# Designing a minibinder for a YbaB/EbfC family protein

The target is a YbaB/EbfC family nucleoid-associated protein from Phycisphaerales.

Target sequence: MLDSLKMAGTLAGLMKNKEGLKKAGERVKHRLSEIRVVGQAGAGAVRVTVDGKMHVHAVELMPALATHLTSDPAGRAMAESLIAEATNDAIGKAQVLAQKEIQKEAEALGLPAIPGLEGLLGS

Starting binder: SPYAAFDASLDRPPSDTNVSDDEIAEAAEIRSEAINGDDPALREELRRLLLALRDGTMSPADRREYKRLMRRVYRAVVDEFLDAIFHN

Here is the predicted structure of the unmutated complex.
């Protein structure tokens, strides 16, 4: 843990080397795009795959659930609800991993915990 | 608090005060630029605060002002880093 004067020096050094800050951020951005996380709902009836940048790569439905999408309004509403739940589960898991990646790089730069990061990534 | 770890770092007294007046002046310039560009009054205030920190003469009011200003510098660094991650 840096003392008050050394922390000031660390911040000054980083402000003088904005290209290094940019490269560090780009390293994290790349690692986030490579992460794959699966969220699920309905005991696995719906699985949603997202990356660390919160992009959805796949939505998978078990055949029995897919049949409900075309059968009646209540069945369709249930299936749609499970898709939303699985998506939110995936996003929540991805937010945790993204926060860890960002904090790890910040630590490598000599920074303490980034203020407000958890709120920035989600709520 | 979102600044708790940073604030704790600012509460620690300097372990090494072998820092010249010129080094302090440079540090004040870099920090004032991070907060508000070409602002001579801010630069002089930061210089005064950094000298007081090194010399152990910082008042409680000065310490509050120093923390306020250092949080702004820290925010600027963090924003630069985060912009590189989330820039489209």
């Amino acid at each position: 843990m840096l003392d008050s004067l050394k922390m000031a020096g660390t911040l000054a050094g980083l402000m003088k080397n904005k290209e290094g800050l940019k490269k560090a951020g780009e390293r994290v951005k790349h690692r986030l795009s490579e992460i794959r996380v699966v969220g699920q709902a309905g005991a696995g009836a719906v699985r949603v795959t997202v990356d660390g940048k919160m992009h959805v790569h796949a939505v998978e439905l078990m055949p029995a659930l897919a049949t409900h999408l075309t059968s009646d309004p209540a069945g369709r509403a249930m299936a749609e609800s499970l898709i939303a739940e699985a998506t939110n589960d995936a996003i929540g898991k991805a937010q945790v991993l993204a926060q860890k990646e960002i904090q790890k790089e910040a630590e490598a730069l000599g920074l303490p915990a980034i203020p407000g990061l958890e709120g920035l990534l989600g709520s | 608090s979102p600044y708790a770890a940073f604030d704790a770092s600012l509460d620690r007294p300097p372990s090494d005060t072998n820092v010249s007046d010129d080094e302090i002046a440079e540090a004040a310039e870099i920090r004032s630029e991070a907060i508000n560009g070409d602002d001579p009054a801010l630069r002089e205030e930061l210089r005064r605060l950094l000298l007081a920190l090194r010399d152990g003469t910082m008042s409680p009011a000065d310490r509050r002002e120093y923390k306020r200003l250092m949080r702004r510098v820290y925010r600027a660094v963090v924003d630069e880093f985060l912009d590189a991650i989330f820039h489209n």

Every structure and binding effect described here is a computational prediction, not a measurement.

## 1. M70→L

Problem: The template, meaning the best design so far, begins as the starting binder. What does M70→L in its helix 4 do?

Solution: The modelled interaction gets stronger, and this variant becomes the template. M70 only grazes target L11, whereas leucine packs against target A8. Binder L10 also gains contact with target M7, and binder Y66 a hydrogen bond to the backbone of target S4. Leucine, less flexible than methionine, may fit this nonpolar spot more snugly.

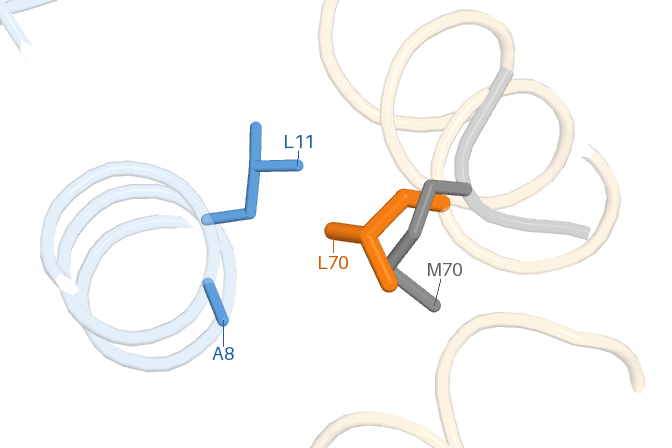
M70→L beside target A8 and L11, with the old side chain gray, the new one orange and target residues blue. Here and below, any dashes link polar atoms that lie close in one sampled model; the description keeps to bonds found in a majority of the models.

## 2. Y74→I

Problem: How does the binder fare with Y74→I, one turn along helix 4?

Solution: It ranks lower, so Y74 stays. Tyrosine packs against target L11, L111, P112 and P115 and hydrogen-bonds to the backbone of target P112 and A113. Isoleucine keeps only the P112 packing. It probably lacks the reach, and has no hydroxyl, to hold this target loop.

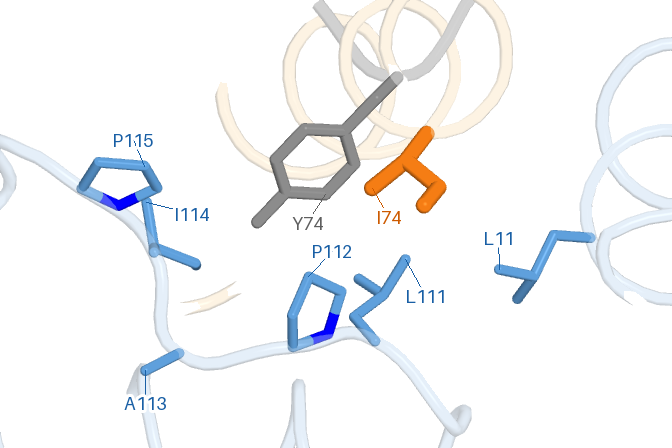
Y74→I with target L11 and the loop from L111 to P115.

## 3. L70→N

Problem: What follows from L70→N, a polar residue of similar size in helix 4?

Solution: Computed binding goes down, and leucine remains. Asparagine merely brushes target A8 and L11, and binder L10 loses target M7. An amide is likely a poor partner for these nonpolar side chains, which cannot replace its hydrogen bonds to water.

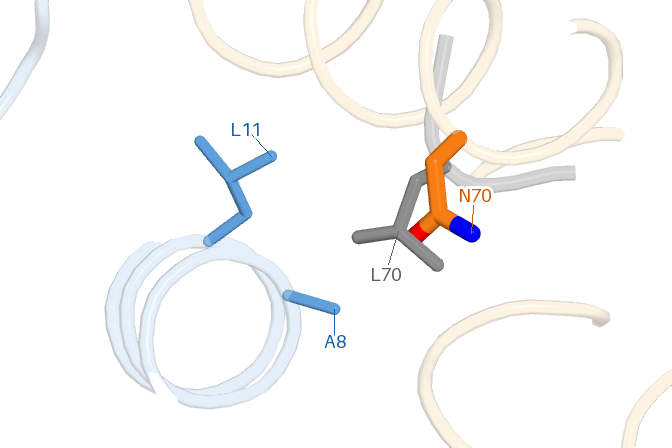
L70→N next to target A8 and L11.

## 4. A84→I

Problem: What is the effect of A84→I, late in helix 4?

Solution: The edit is expected to reduce affinity and is dropped. Alanine sits against target K22 and G25, and isoleucine adds target L21. However, binder V77 loses target L14, and binder F81 loses target V28. Glycine lets helices approach closely, so extra bulk opposite it may disturb the neighboring packing.

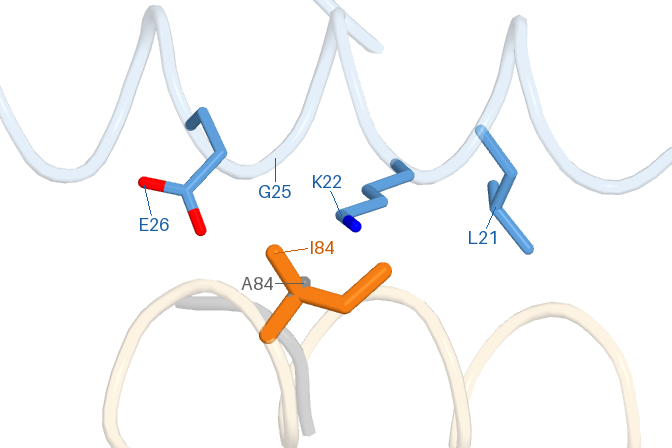
A84→I facing target L21, K22, G25 and E26.

## 5. L70→V

Problem: How does L70→V, a smaller nonpolar side chain in helix 4, compare?

Solution: The modelled interaction gets weaker, so the template keeps L70. Valine still packs on target A8, but binder N-terminal contacts suffer: S9 and R12 lose backbone hydrogen bonds with target S4, and L10 loses target M7. Together with the methionine and asparagine results, this suggests that leucine's shape matters as well as its hydrophobicity.

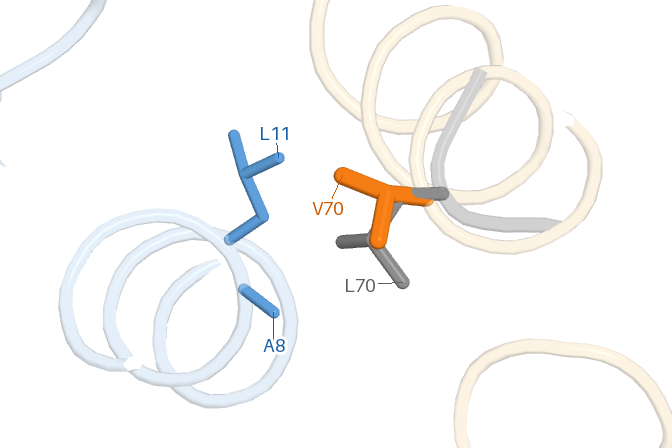
L70→V near target A8 and L11.

## 6. V77→H and F81→E

Problem: What happens when helix 4 takes V77→H and F81→E together?

Solution: The variant ranks far lower and is discarded. In the template, V77 packs against target L11, L14, M15, L21 and L111, while F81 meets target L21, A24, G25, V28, E105, A106, L109 and I114. The variant cannot be placed reliably on the target, so its contacts are unknown. Polar groups plausibly clash with this largely hydrophobic surface, but the two edits' effects cannot be separated.

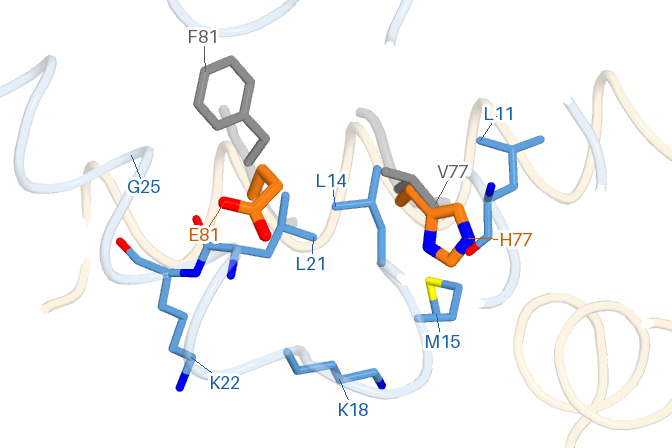
V77→H and F81→E laid onto the template's pose, with target L11, L14, M15, K18, L21, K22 and G25.

## 7. S9→N and R31→Q

Problem: What comes of pairing S9→N in helix 1 with R31→Q in helix 2?

Solution: Computed binding goes up, and both edits enter the template. N9 keeps serine's backbone hydrogen bond with target S4 and adds packing on target L2 and M7. Q31 hydrogen-bonds to the backbone of target A8, where the template's arginine has no stable contact. Binder V19 also reaches target L5. Amides suit exposed backbone, though either edit could account for the gain.

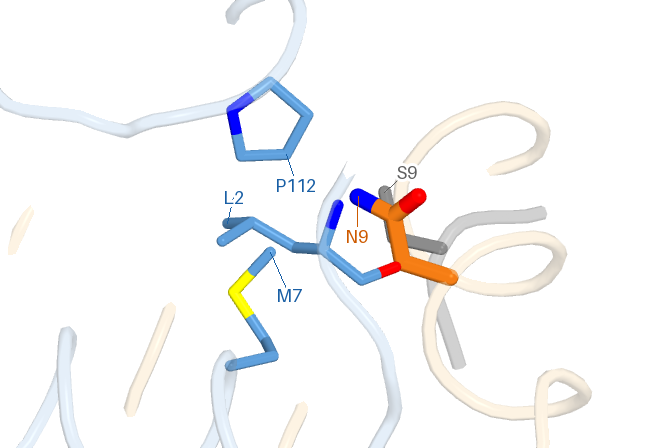
S9→N with target L2, M7 and P112.

## 8. Y66→F

Problem: Y66→F removes a hydroxyl from helix 4. What is the result?

Solution: This edit is expected to enhance affinity and is carried forward. Tyrosine lightly touches target S4 and A8, and phenylalanine only A8. Nearby, binder N9 gains a hydrogen bond to the backbone of target L2. The benefit may be indirect, since the ring's own contacts do not explain it.

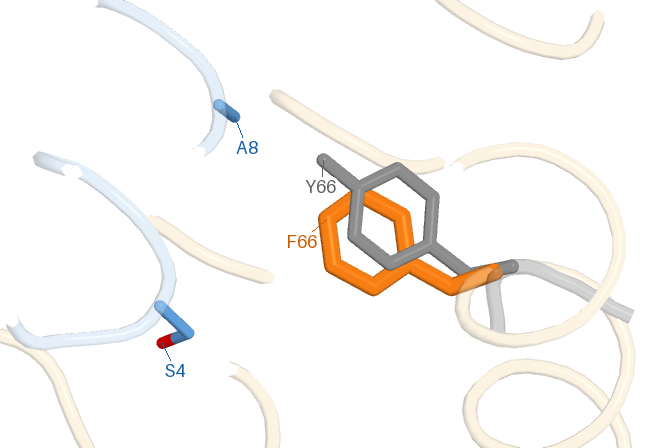
Y66→F beside target S4 and A8.

## 9. H87→Q

Problem: What does H87→Q do in the binder's C-terminal tail?

Solution: The ranking is about the same, so H87 stays. Histidine skims target K29, while Q87 hydrogen-bonds to it through its own backbone. Such a bond needs no particular side chain, which may be why the swap matters little.

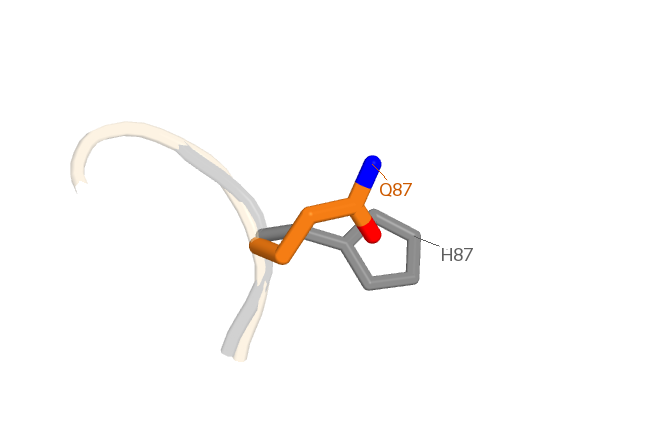
H87→Q, with no target residue close enough to be drawn.

## 10. F6→M and P14→L

Problem: How does the binder respond to F6→M in helix 1 plus P14→L in the following loop?

Solution: The modelled interaction gets much weaker, and neither edit is kept. F6 packs on target M7, L11 and P112, whereas methionine finds no lasting contact. L14 retains proline's contact with target L5 and adds target D3, but binder N9 and R12 lose backbone hydrogen bonds with target S4. Losing the aromatic ring, proline's rigidity, or both could unsettle this segment.

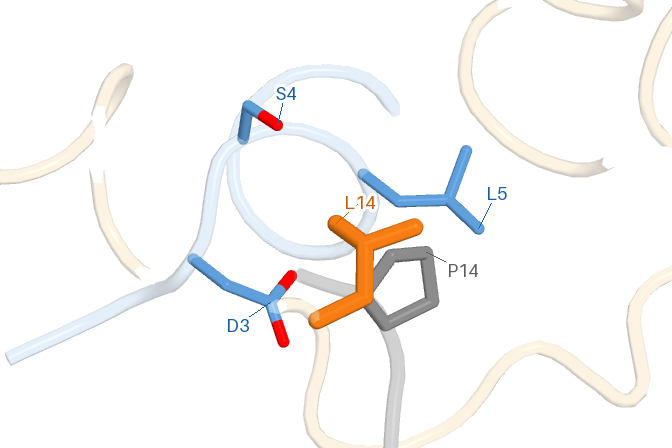
P14→L alongside target D3, S4 and L5.

## 11. R54→E

Problem: What does the charge reversal R54→E in helix 3 bring?

Solution: Computed binding hardly moves, and R54 is retained. Arginine packs against target L5, which glutamate only grazes. With an uncharged partner, the sign of the charge seems unimportant.

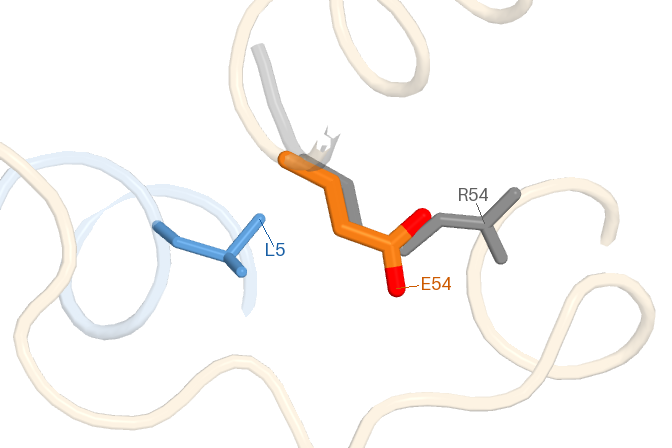
R54→E near target L5.

## 12. N88→P

Problem: How does N88→P, at the binder's last residue, turn out?

Solution: Affinity is expected to stay about level, and the template is unchanged. Both residues make only glancing contact with target K29, so this end probably contributes little.

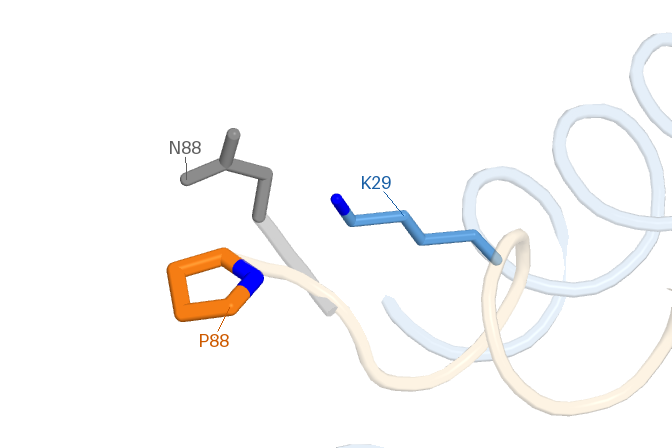
N88→P next to target K29.

## 13. F86→Y

Problem: F86→Y adds a hydroxyl at the end of helix 4. How does it rank?

Solution: It ranks alongside the template, which keeps F86. Phenylalanine packs on target I102, L120 and L121, and tyrosine holds I102 and L121. The shared ring appears to supply the useful packing, with no evident gain from the hydroxyl.

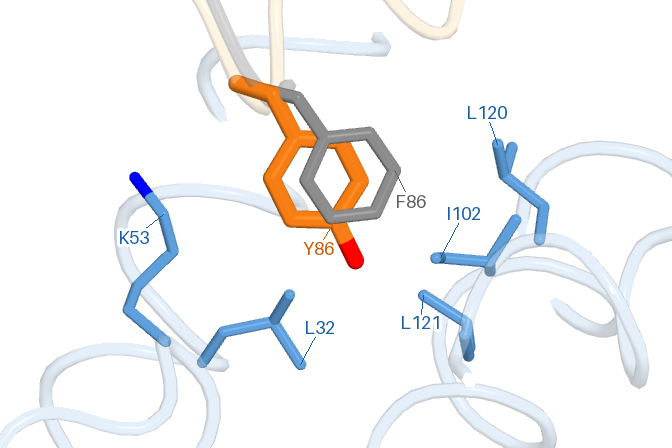
F86→Y among target L32, K53, I102, L120 and L121.

## 14. F6→M and F81→T

Problem: What happens when F6→M in helix 1 accompanies F81→T in helix 4?

Solution: Computed binding drops sharply, and the variant is set aside. M6 only brushes target M7, L11 and P112. T81 trades phenylalanine's broad packing for faint contact with target L21 and G25. Binder Y74 and R75 also lose hydrogen bonds to the backbone of target A113 and P115, respectively. Threonine is probably too small for the site, but neither edit is tested alone, so their shares are uncertain.

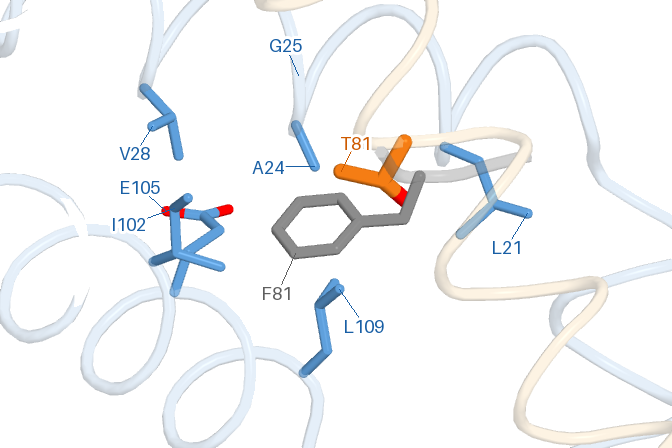
F81→T with target L21, A24, G25, V28, I102, E105 and L109.

## 15. A27→S

Problem: What difference does A27→S make in helix 2?

Solution: The modelled interaction is essentially unchanged, and alanine stays. Either small side chain just reaches target A12, and serine's hydroxyl gains no hydrogen bond to the target.

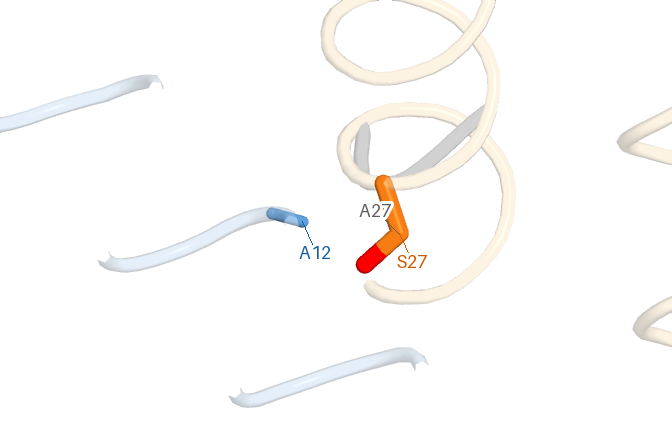
A27→S opposite target A12.

## 16. L10→I and P13→Y

Problem: How do L10→I in helix 1 and P13→Y in the next loop fare together?

Solution: They are expected to reduce affinity greatly, and both are dropped. Position 10 loses its packing on target M7 and instead makes a backbone hydrogen bond to target S4. Y13 packs on target D3, which proline only skims. Meanwhile, binder N9 loses its hold on target L2, S4 and M7. Either isoleucine's branching or the loss of proline could distort the segment.

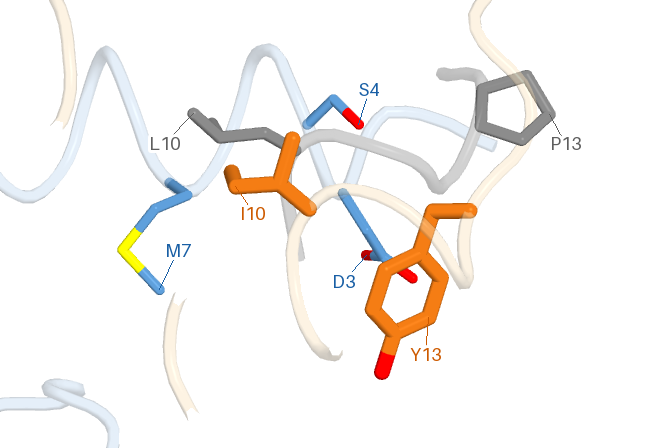
L10→I and P13→Y with target D3, S4 and M7.

## 17. S15→A

Problem: What is the effect of S15→A in the loop after helix 1?

Solution: Computed binding is about the same, so S15 remains. Serine hydrogen-bonds to target D3 through both side chain and backbone, and alanine keeps the backbone bond. The hydroxyl appears dispensable.

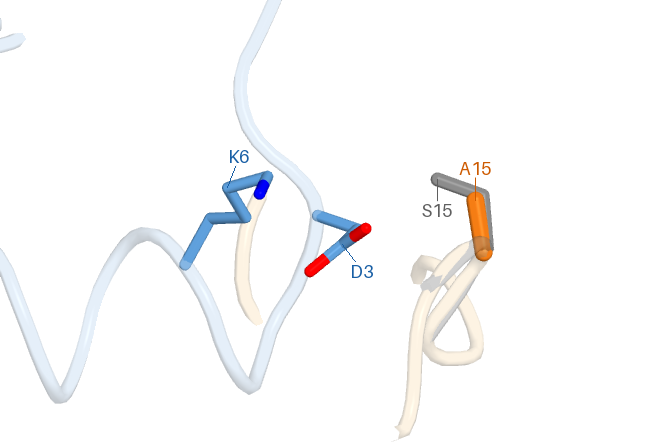
S15→A beside target D3 and K6.

## The final design

The best design combines M70→L, S9→N, R31→Q and Y66→F. It ranks far higher than the starting binder, and its interface is predicted with confidence.

Final binder: SPYAAFDANLDRPPSDTNVSDDEIAEAAEIQSEAINGDDPALREELRRLLLALRDGTMSPADRREFKRLLRRVYRAVVDEFLDAIFHN

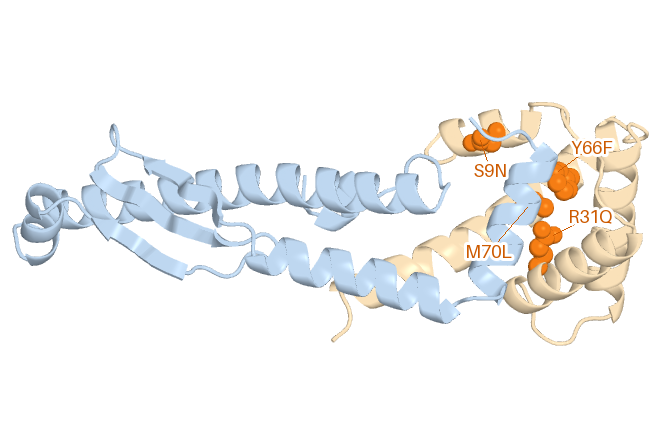
The final complex, with the target pale blue, the binder pale orange and the side chains that differ from the start as orange spheres.

## What this target wants

The predictions favor a hydrophobic face on binder helix 4. Leucine suits position 70, against target A8, and tyrosine at 74 offers both packing and hydrogen bonds to the target's loop at P112 and A113. Position 84 does better with alanine than with a bulky residue opposite target G25. V77 and F81 fill the broad nonpolar surface, although their importance is inferred from paired edits. Phenylalanine is preferred over tyrosine at 66, and either serves at 86.

The binder's N-terminal segment holds the target's first residues, with N9 and R12 hydrogen-bonding to their backbone and F6 and L10 packing on target M7. The amides N9 and Q31 are favored as a pair. Binder positions 15, 27, 54, 87 and 88 tolerate the edits tried.

The predictions argue against polar or undersized replacements on the helix 4 face, and against edits that cost the N-terminal backbone hydrogen bonds, even when they add a contact elsewhere.